Researcher: A helical surface rich in charged and polar side chains is already well served by water, so a binder must replace the interactions it displaces. Here that surface belongs to a RapZ C-terminal domain-containing protein from Gammaproteobacteria.

The target is: MADLADLTIDTTQLTSQQLKSQFVDRVLDHGSRNINLLFRSFGFKYGVPVDADFVFDLRCLPNPHWDQTLRNLSGLDQPVQDYLHSQPMVNDMFDDITRMLARWVPRFEANSRVYMTVAIGCTGGQHRSVYMPQRLAEQLSHDYDNVLVRHRELNRR

The starting nanobody is: QVQLVESGGGLVQAGGSLKVSCAASGRRFSKYSMAWFRQAPGKEREFVSGIRVLGSTYYADSVKGRFTISRDNTKNTVSLQMDSLKPEDTAVYYCAAGRYDIGGYSNPEKYDYWGQGTQVTVSS

Predicted starting complex, target first:
Amino acid sequence: MADLADLTIDTTQLTSQQLKSQFVDRVLDHGSRNINLLFRSFGFKYGVPVDADFVFDLRCLPNPHWDQTLRNLSGLDQPVQDYLHSQPMVNDMFDDITRMLARWVPRFEANSRVYMTVAIGCTGGQHRSVYMPQRLAEQLSHDYDNVLVRHRELNRR
Amino acid sequence: QVQLVESGGGLVQAGGSLKVSCAASGRRFSKYSMAWFRQAPGKEREFVSGIRVLGSTYYADSVKGRFTISRDNTKNTVSLQMDSLKPEDTAVYYCAAGRYDIGGYSNPEKYDYWGQGTQVTVSS
Repeated sequence: MADLADLTIDTTQLTSQQLKSQFVDRVLDHGSRNINLLFRSFGFKYGVPVDADFVFDLRCLPNPHWDQTLRNLSGLDQPVQDYLHSQPMVNDMFDDITRMLARWVPRFEANSRVYMTVAIGCTGGQHRSVYMPQRLAEQLSHDYDNVLVRHRELNRR
Repeated sequence: QVQLVESGGGLVQAGGSLKVSCAASGRRFSKYSMAWFRQAPGKEREFVSGIRVLGSTYYADSVKGRFTISRDNTKNTVSLQMDSLKPEDTAVYYCAAGRYDIGGYSNPEKYDYWGQGTQVTVSS
């Protein structure tokens, strides 16, 4: 049974200049890449996906559910995205996940990985956990050819 | 390097429709987030609509429900269908392209390439 499902990286030790240098070096060293990146959203109340390489828990982030105008929308709707984008904690987590992926995806690819799955969850799987993977996938699609997003709870049947 | 050329501007009556298009030349158009901004005389350039690499779309409140952005990566074009036009929509419309999420989709500073603009005039 594989016992490695999650990776946590402490980025608080890196300076802004070191982060910029690492991103520039990786972007310049890699052209379009063939690794398959799958971003998956889920709700914790429906279970954590067992096949993910990374799992991020977003339940500590500001929750749009408490705003009645946002409650019945999803993380694909602009009002929810605008609310979350205005939140410093949300942007900090986006930056941390982006930095982690920029550092480690090329290293997994150099070790013959063909695909990687990043699972991102909140309680119900409708707002925060839909917004974050959509934003991450859009950002990484600037550099990677094979990026997919699947929203498990939005497309439930 | 990307070059952007807008077309489709013109004169239209209030309540009418118009479609502006932006043709991109250069490699990797499919790797760029695209946006429309507009600028009326004496005013600052303002965000109208955007579409990201994977198809996520965004609209300014003033145009939401009336304008529709789309992209066609096989033709290297981005289009803005403008319905229910008002005199307040009169402006030069600019196409823009960018790659990185710095400061959000509505910030003109995040866009590296700009077209020369196309005039849209909505008469009363």

Modeller: All structures and binding effects here come from computation, not measurement. Numbering runs sequentially along each chain, not by an antibody scheme. Each round is compared with the parent sequence, the best design so far.

Researcher: Would L54V, Y58R and D101N together make binding worse or better?

Modeller: Far worse, by prediction. Originally, CDR2's Leu54 rests against target Ala137, Glu138 and Ser141, Tyr58 meets target Gln78 and Gln81, and CDR3's Asp101 forms a salt bridge with target Arg135. The variant has no reliable placement. Losing Asp101's charge may matter, but no change can be singled out.

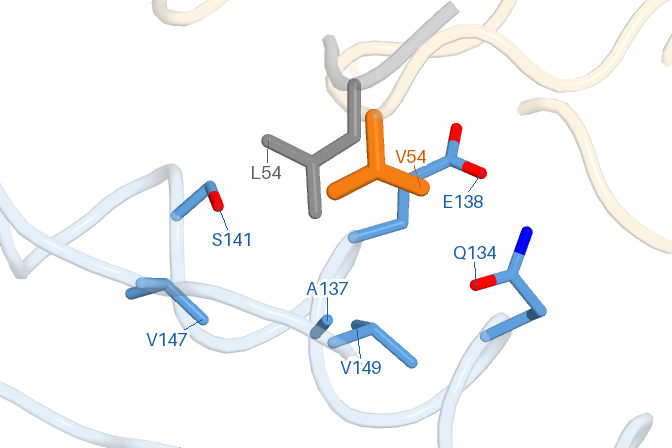
L54V, with the old side chain gray, the new one orange, and target residues including Ala137, Glu138 and Ser141 blue. Each close-up shows one of several predicted models, with close polar atoms joined by dashes; the text goes by what most predictions agree on, which may be fewer bonds.

Researcher: Is S56Y a poorer binder than the parent sequence?

Modeller: Yes, it is predicted to be much poorer. In CDR2, Ser56 hydrogen-bonds to target Gln134 and Glu138. Tyrosine may be too bulky there, though its contacts remain uncertain.

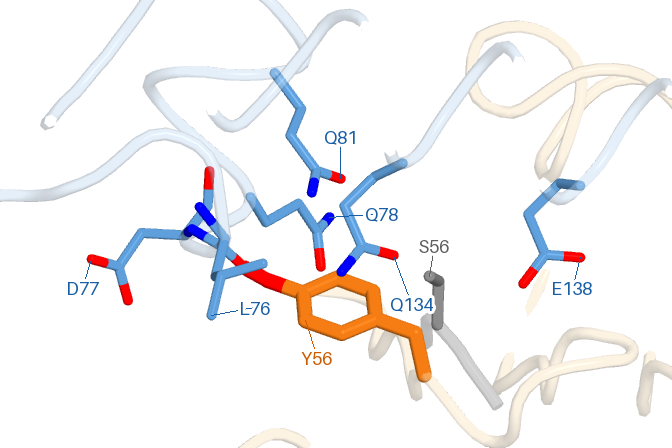
S56Y with target Gln78, Gln81, Gln134 and Glu138.

Researcher: True or false: Y58F with G98S changes binding very little.

Modeller: False; modelled binding deteriorates sharply. Phenylalanine lacks the hydroxyl Tyr58 can offer target Gln81, while serine enlarges a CDR3 position that grazes target His142. With no dependable complex, either could be responsible.

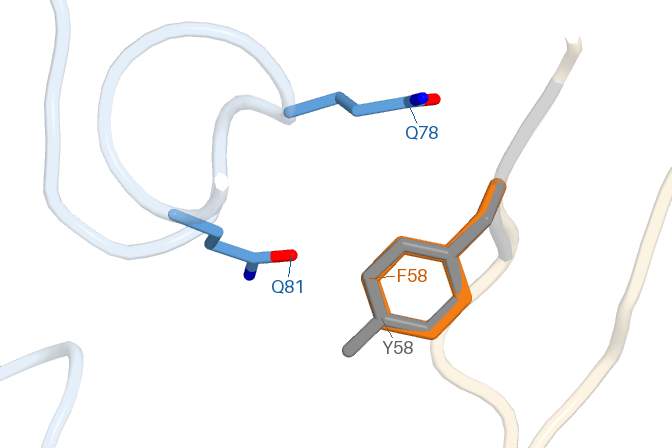
Y58F laid onto the earlier pose, with target Gln78 and Gln81.

Researcher: So if I introduce D101E and G103L, does binding go down?

Modeller: Yes, predicted binding drops steeply. Glutamate keeps the charge that pairs with target Arg135 but reaches farther, and leucine replaces a flexible CDR3 glycine beside target His85. Either might distort the loop, but no clear arrangement emerges.

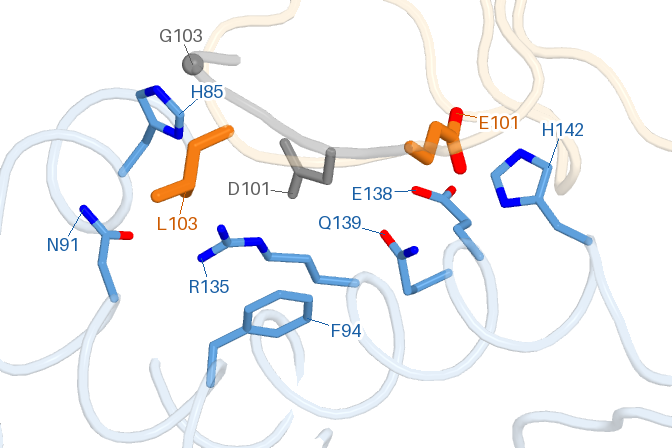
D101E and G103L with target His85, Arg135 and Gln139.

Researcher: Would S33T weaken binding or strengthen it?

Modeller: It is expected to weaken it greatly. Ser33 in CDR1 only brushes target His142, and the variant's position is unresolved. Perhaps there is no room for an extra methyl group.

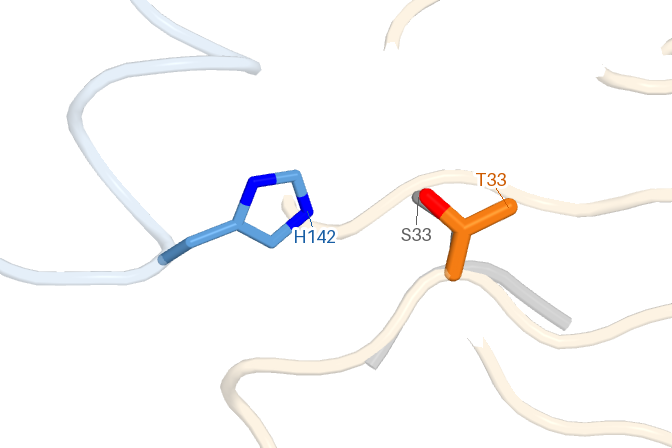
S33T with target His142.

Researcher: Does Y59F with G98D give a poorer binder?

Modeller: Yes, far poorer in the prediction, with no trustworthy placement. CDR2's Tyr59 bonds to target Gln78 through its backbone, which phenylalanine retains. Added bulk and charge near target His142 may therefore be the trouble, but the effects are not separated.

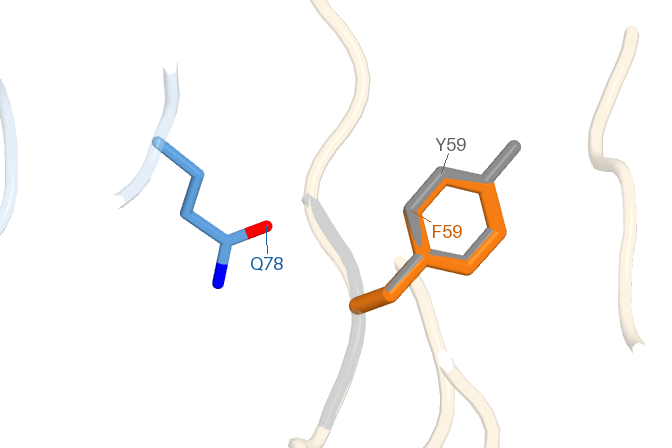
Y59F laid onto the earlier pose, with target Gln78.

Researcher: True or false: K31L makes little difference.

Modeller: False; computed binding deteriorates badly. CDR1's Lys31 lies against target His142 and pairs with target Asp145. Leucine cannot supply that salt bridge, which may explain why no convincing complex forms.

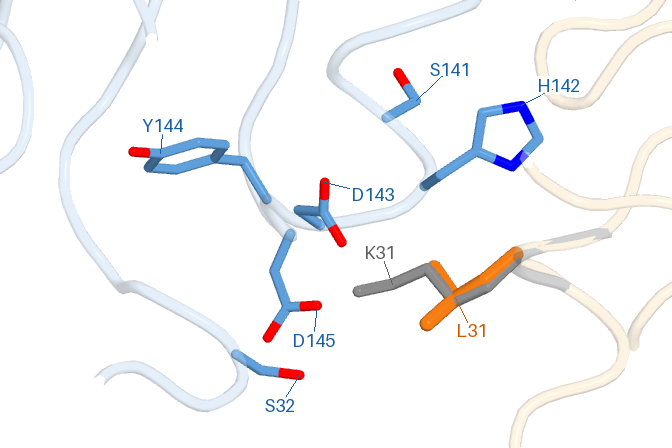
K31L laid onto the earlier pose, with target Ser141, His142 and Asp145.

Researcher: If I introduce R99V, does binding fall?

Modeller: No, predicted binding holds about steady, and the parent sequence stays. Valine at this CDR3 position loses arginine's salt bridge to target Asp143 and hydrogen bonds to His142, but still touches His142. Binder Tyr58 loses target Gln81, while binder Ile102 gains packing against Gln81 and His85, perhaps compensating.

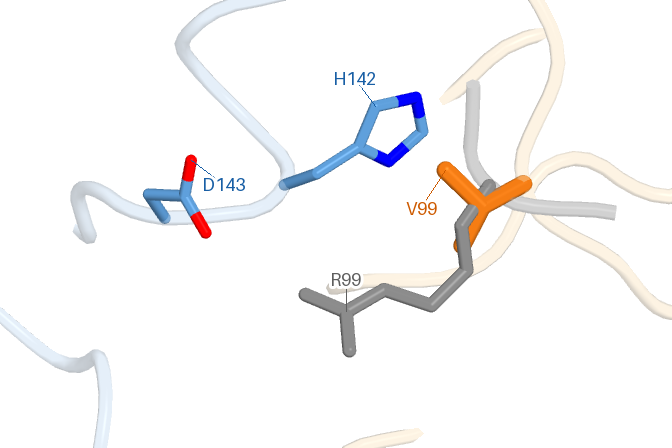
R99V with target His142 and Asp143.

Researcher: Hypothetically, would Y32S make binding worse or better?

Modeller: Better, by prediction, so it enters the parent sequence. This CDR1 tyrosine skims target His142, and serine makes no lasting contact, so the benefit seems indirect. Binder Arg52, Ser56 and Asp101 gain contacts with target Gln139, Glu138 and Arg135 respectively, although hydrogen bonds to target Gln81 and Asp82 disappear.

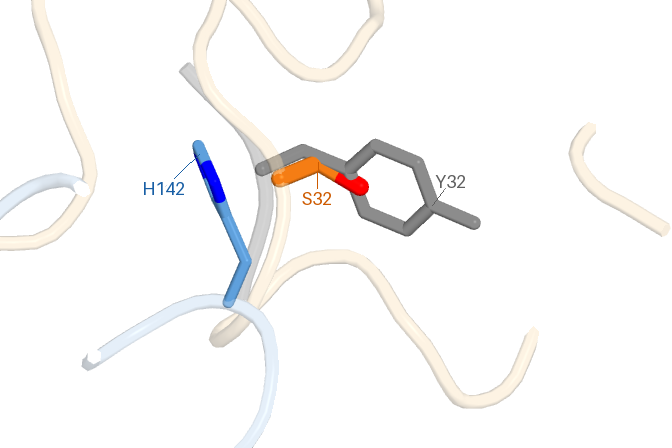
Y32S with target His142.

Researcher: Is the variant with R52G and P108E a poorer binder?

Modeller: No, it is modelled as better, and both changes carry forward. Glycine in CDR2 gives up arginine's packing against target Glu138 and its bond to Gln139. Binder Ser33 now bonds to Glu138 and Asp101 to target His85, while some other CDR2 contacts fade. Position 108 in CDR3 makes no steady contact either way. Removing bulk may let the loops resettle, but neither change earns sole credit.

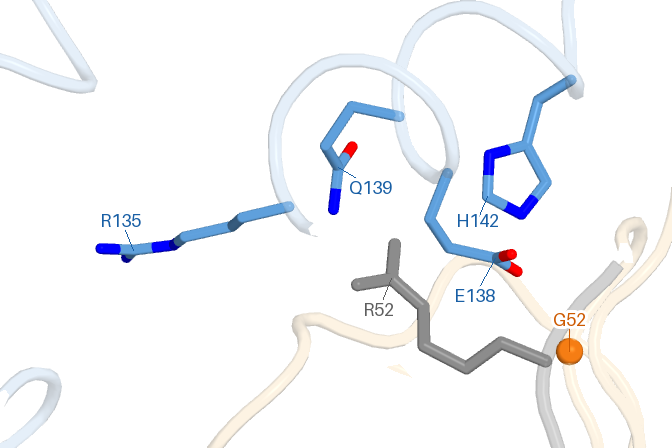
R52G with target Arg135, Glu138, Gln139 and His142.

Researcher: True or false: D101F hardly alters binding.

Modeller: False; predicted binding deteriorates severely. Aspartate pairs with target Arg135 and hydrogen-bonds to His85, whereas phenylalanine holds no stable contact. This lone change suggests that the site favors a small, negatively charged partner.

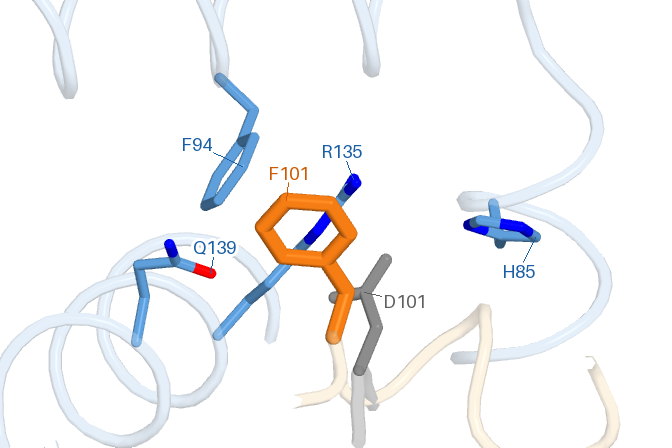
D101F with target His85, Phe94, Arg135 and Gln139.

Researcher: So with L54H, does binding go down?

Modeller: Yes, computed binding drops. Histidine keeps leucine's contact with target Ala137 and the backbone bond to Glu138, and adds hydrogen bonds to target Ser141 and the Val147 backbone. Those may not repay stripping water from a polar ring, and binder Asp101 also loses its bond to target His85.

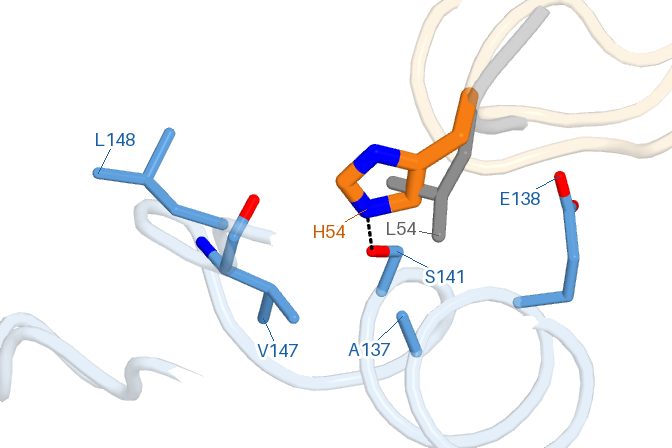
L54H, the old binder laid onto the new pose, with target Ala137, Ser141 and Val147.

Researcher: Would Y58H hurt binding or help it?

Modeller: It is predicted to help, and it joins the parent sequence. Tyrosine at this stage only leans on target Gln78. Histidine does that and hydrogen-bonds to Gln81, so a smaller polar ring may fit these amides better.

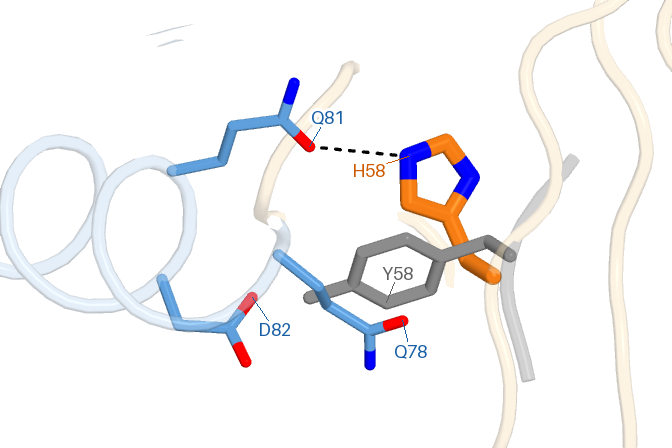
Y58H with target Gln78, Gln81 and Asp82.

Researcher: Do S32Y, S33G and V53I together make a poorer binder?

Modeller: No, a better one by prediction, and all three are kept. Restored Tyr32 grazes target His142, as serine does, while Gly33 gives up hydrogen bonds to target Glu138 and His142. CDR2's Ile53 keeps valine's contacts with target Glu138, Ser141 and His142. Binder Lys31 gains a bond to the Ser141 backbone, and binder Tyr100 settles against Glu138. The fit may be closer overall, but individual contributions are unknown.

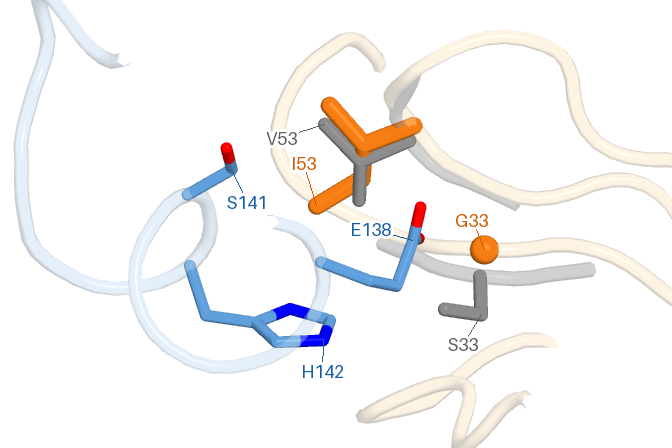
V53I and S33G with target Glu138, Ser141 and His142.

Researcher: True or false: I102L changes binding very little.

Modeller: True, as modelled, so Ile102 stays. This CDR3 residue nestles among target Gln81, Tyr131, Gln134, Arg135 and Glu138. Leucine keeps all but Tyr131, suggesting that a similarly sized hydrophobic group serves about as well.

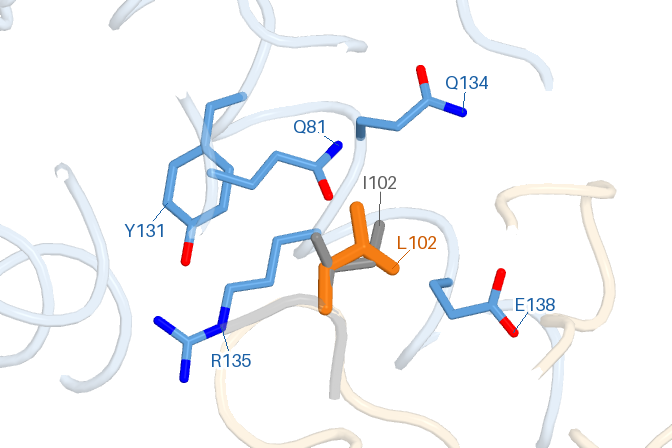
I102L with target Gln81, Tyr131, Gln134, Arg135 and Glu138.

Researcher: If I introduce S56D, R99I and Y105R, does binding decline?

Modeller: Yes, it is expected to drop heavily, with no reliable complex. In the parent sequence, Ser56 brushes target Gln134, Arg99 pairs with target Asp143, and CDR3's Tyr105 bonds to target Gln78 and Asp82. Each change alters charge. The earlier tolerance of valine at 99 points tentatively toward the other two.

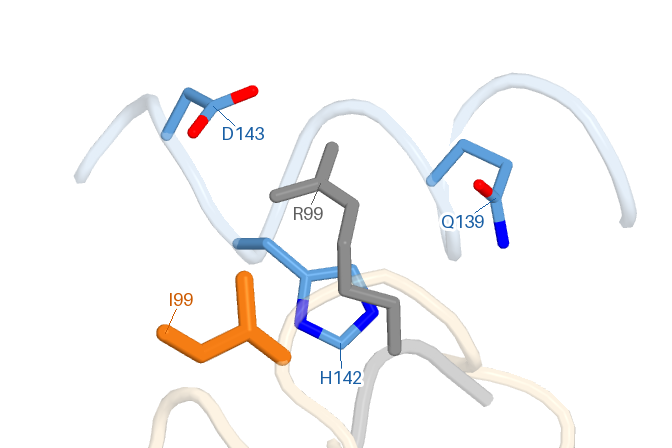
R99I laid onto the earlier pose, with target Gln139, His142 and Asp143.

Researcher: Would H58Y make binding worse or better?

Modeller: Far worse, by prediction. Both rings touch target Gln78 and hydrogen-bond to Gln81, so the contacts do not explain the gap. Still, both directions of this swap favor histidine.

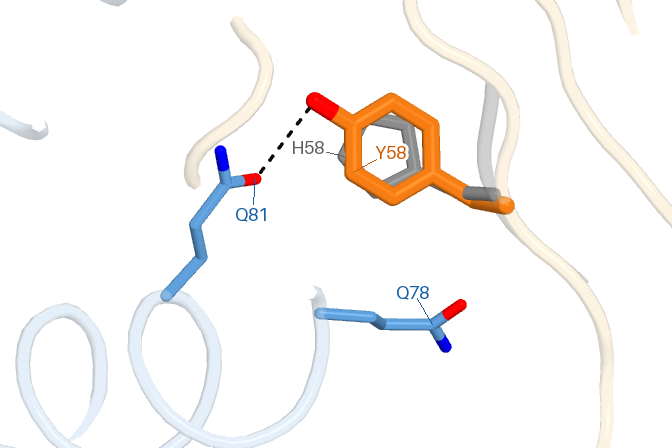
H58Y with target Gln78 and Gln81.

Researcher: Which design is best overall?

Modeller: The one carrying S33G, R52G, V53I, Y58H and P108E. It is predicted to bind far better than the start, with a confidently modelled interface.

Its sequence is: QVQLVESGGGLVQAGGSLKVSCAASGRRFSKYGMAWFRQAPGKEREFVSGIGILGSTHYADSVKGRFTISRDNTKNTVSLQMDSLKPEDTAVYYCAAGRYDIGGYSNEEKYDYWGQGTQVTVSS

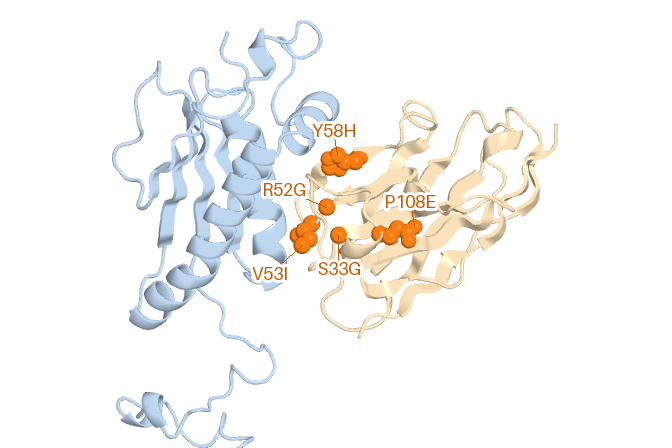
The final complex, with the target pale blue, the binder pale orange, and side chains that differ from the start as orange spheres.

Researcher: What does this target want from a binder?

Modeller: The predictions favor complementary charges, with binder Asp101 facing target Arg135 and binder Lys31 facing target Asp145. They favor aliphatic side chains at binder positions 53, 54 and 102 against the helix bearing target Glu138, which also takes CDR2 backbone hydrogen bonds. Polar rings, binder His58 and Tyr105, suit target Gln78, Gln81 and Asp82, while Arg99's salt bridge appears dispensable.

They also favor keeping binder positions 33 and 56 small and, less certainly, retaining glycine at 98 and 103. They disfavor hydrophobic replacements for Lys31 or Asp101, and trading Leu54 for a polar ring, even one that adds hydrogen bonds.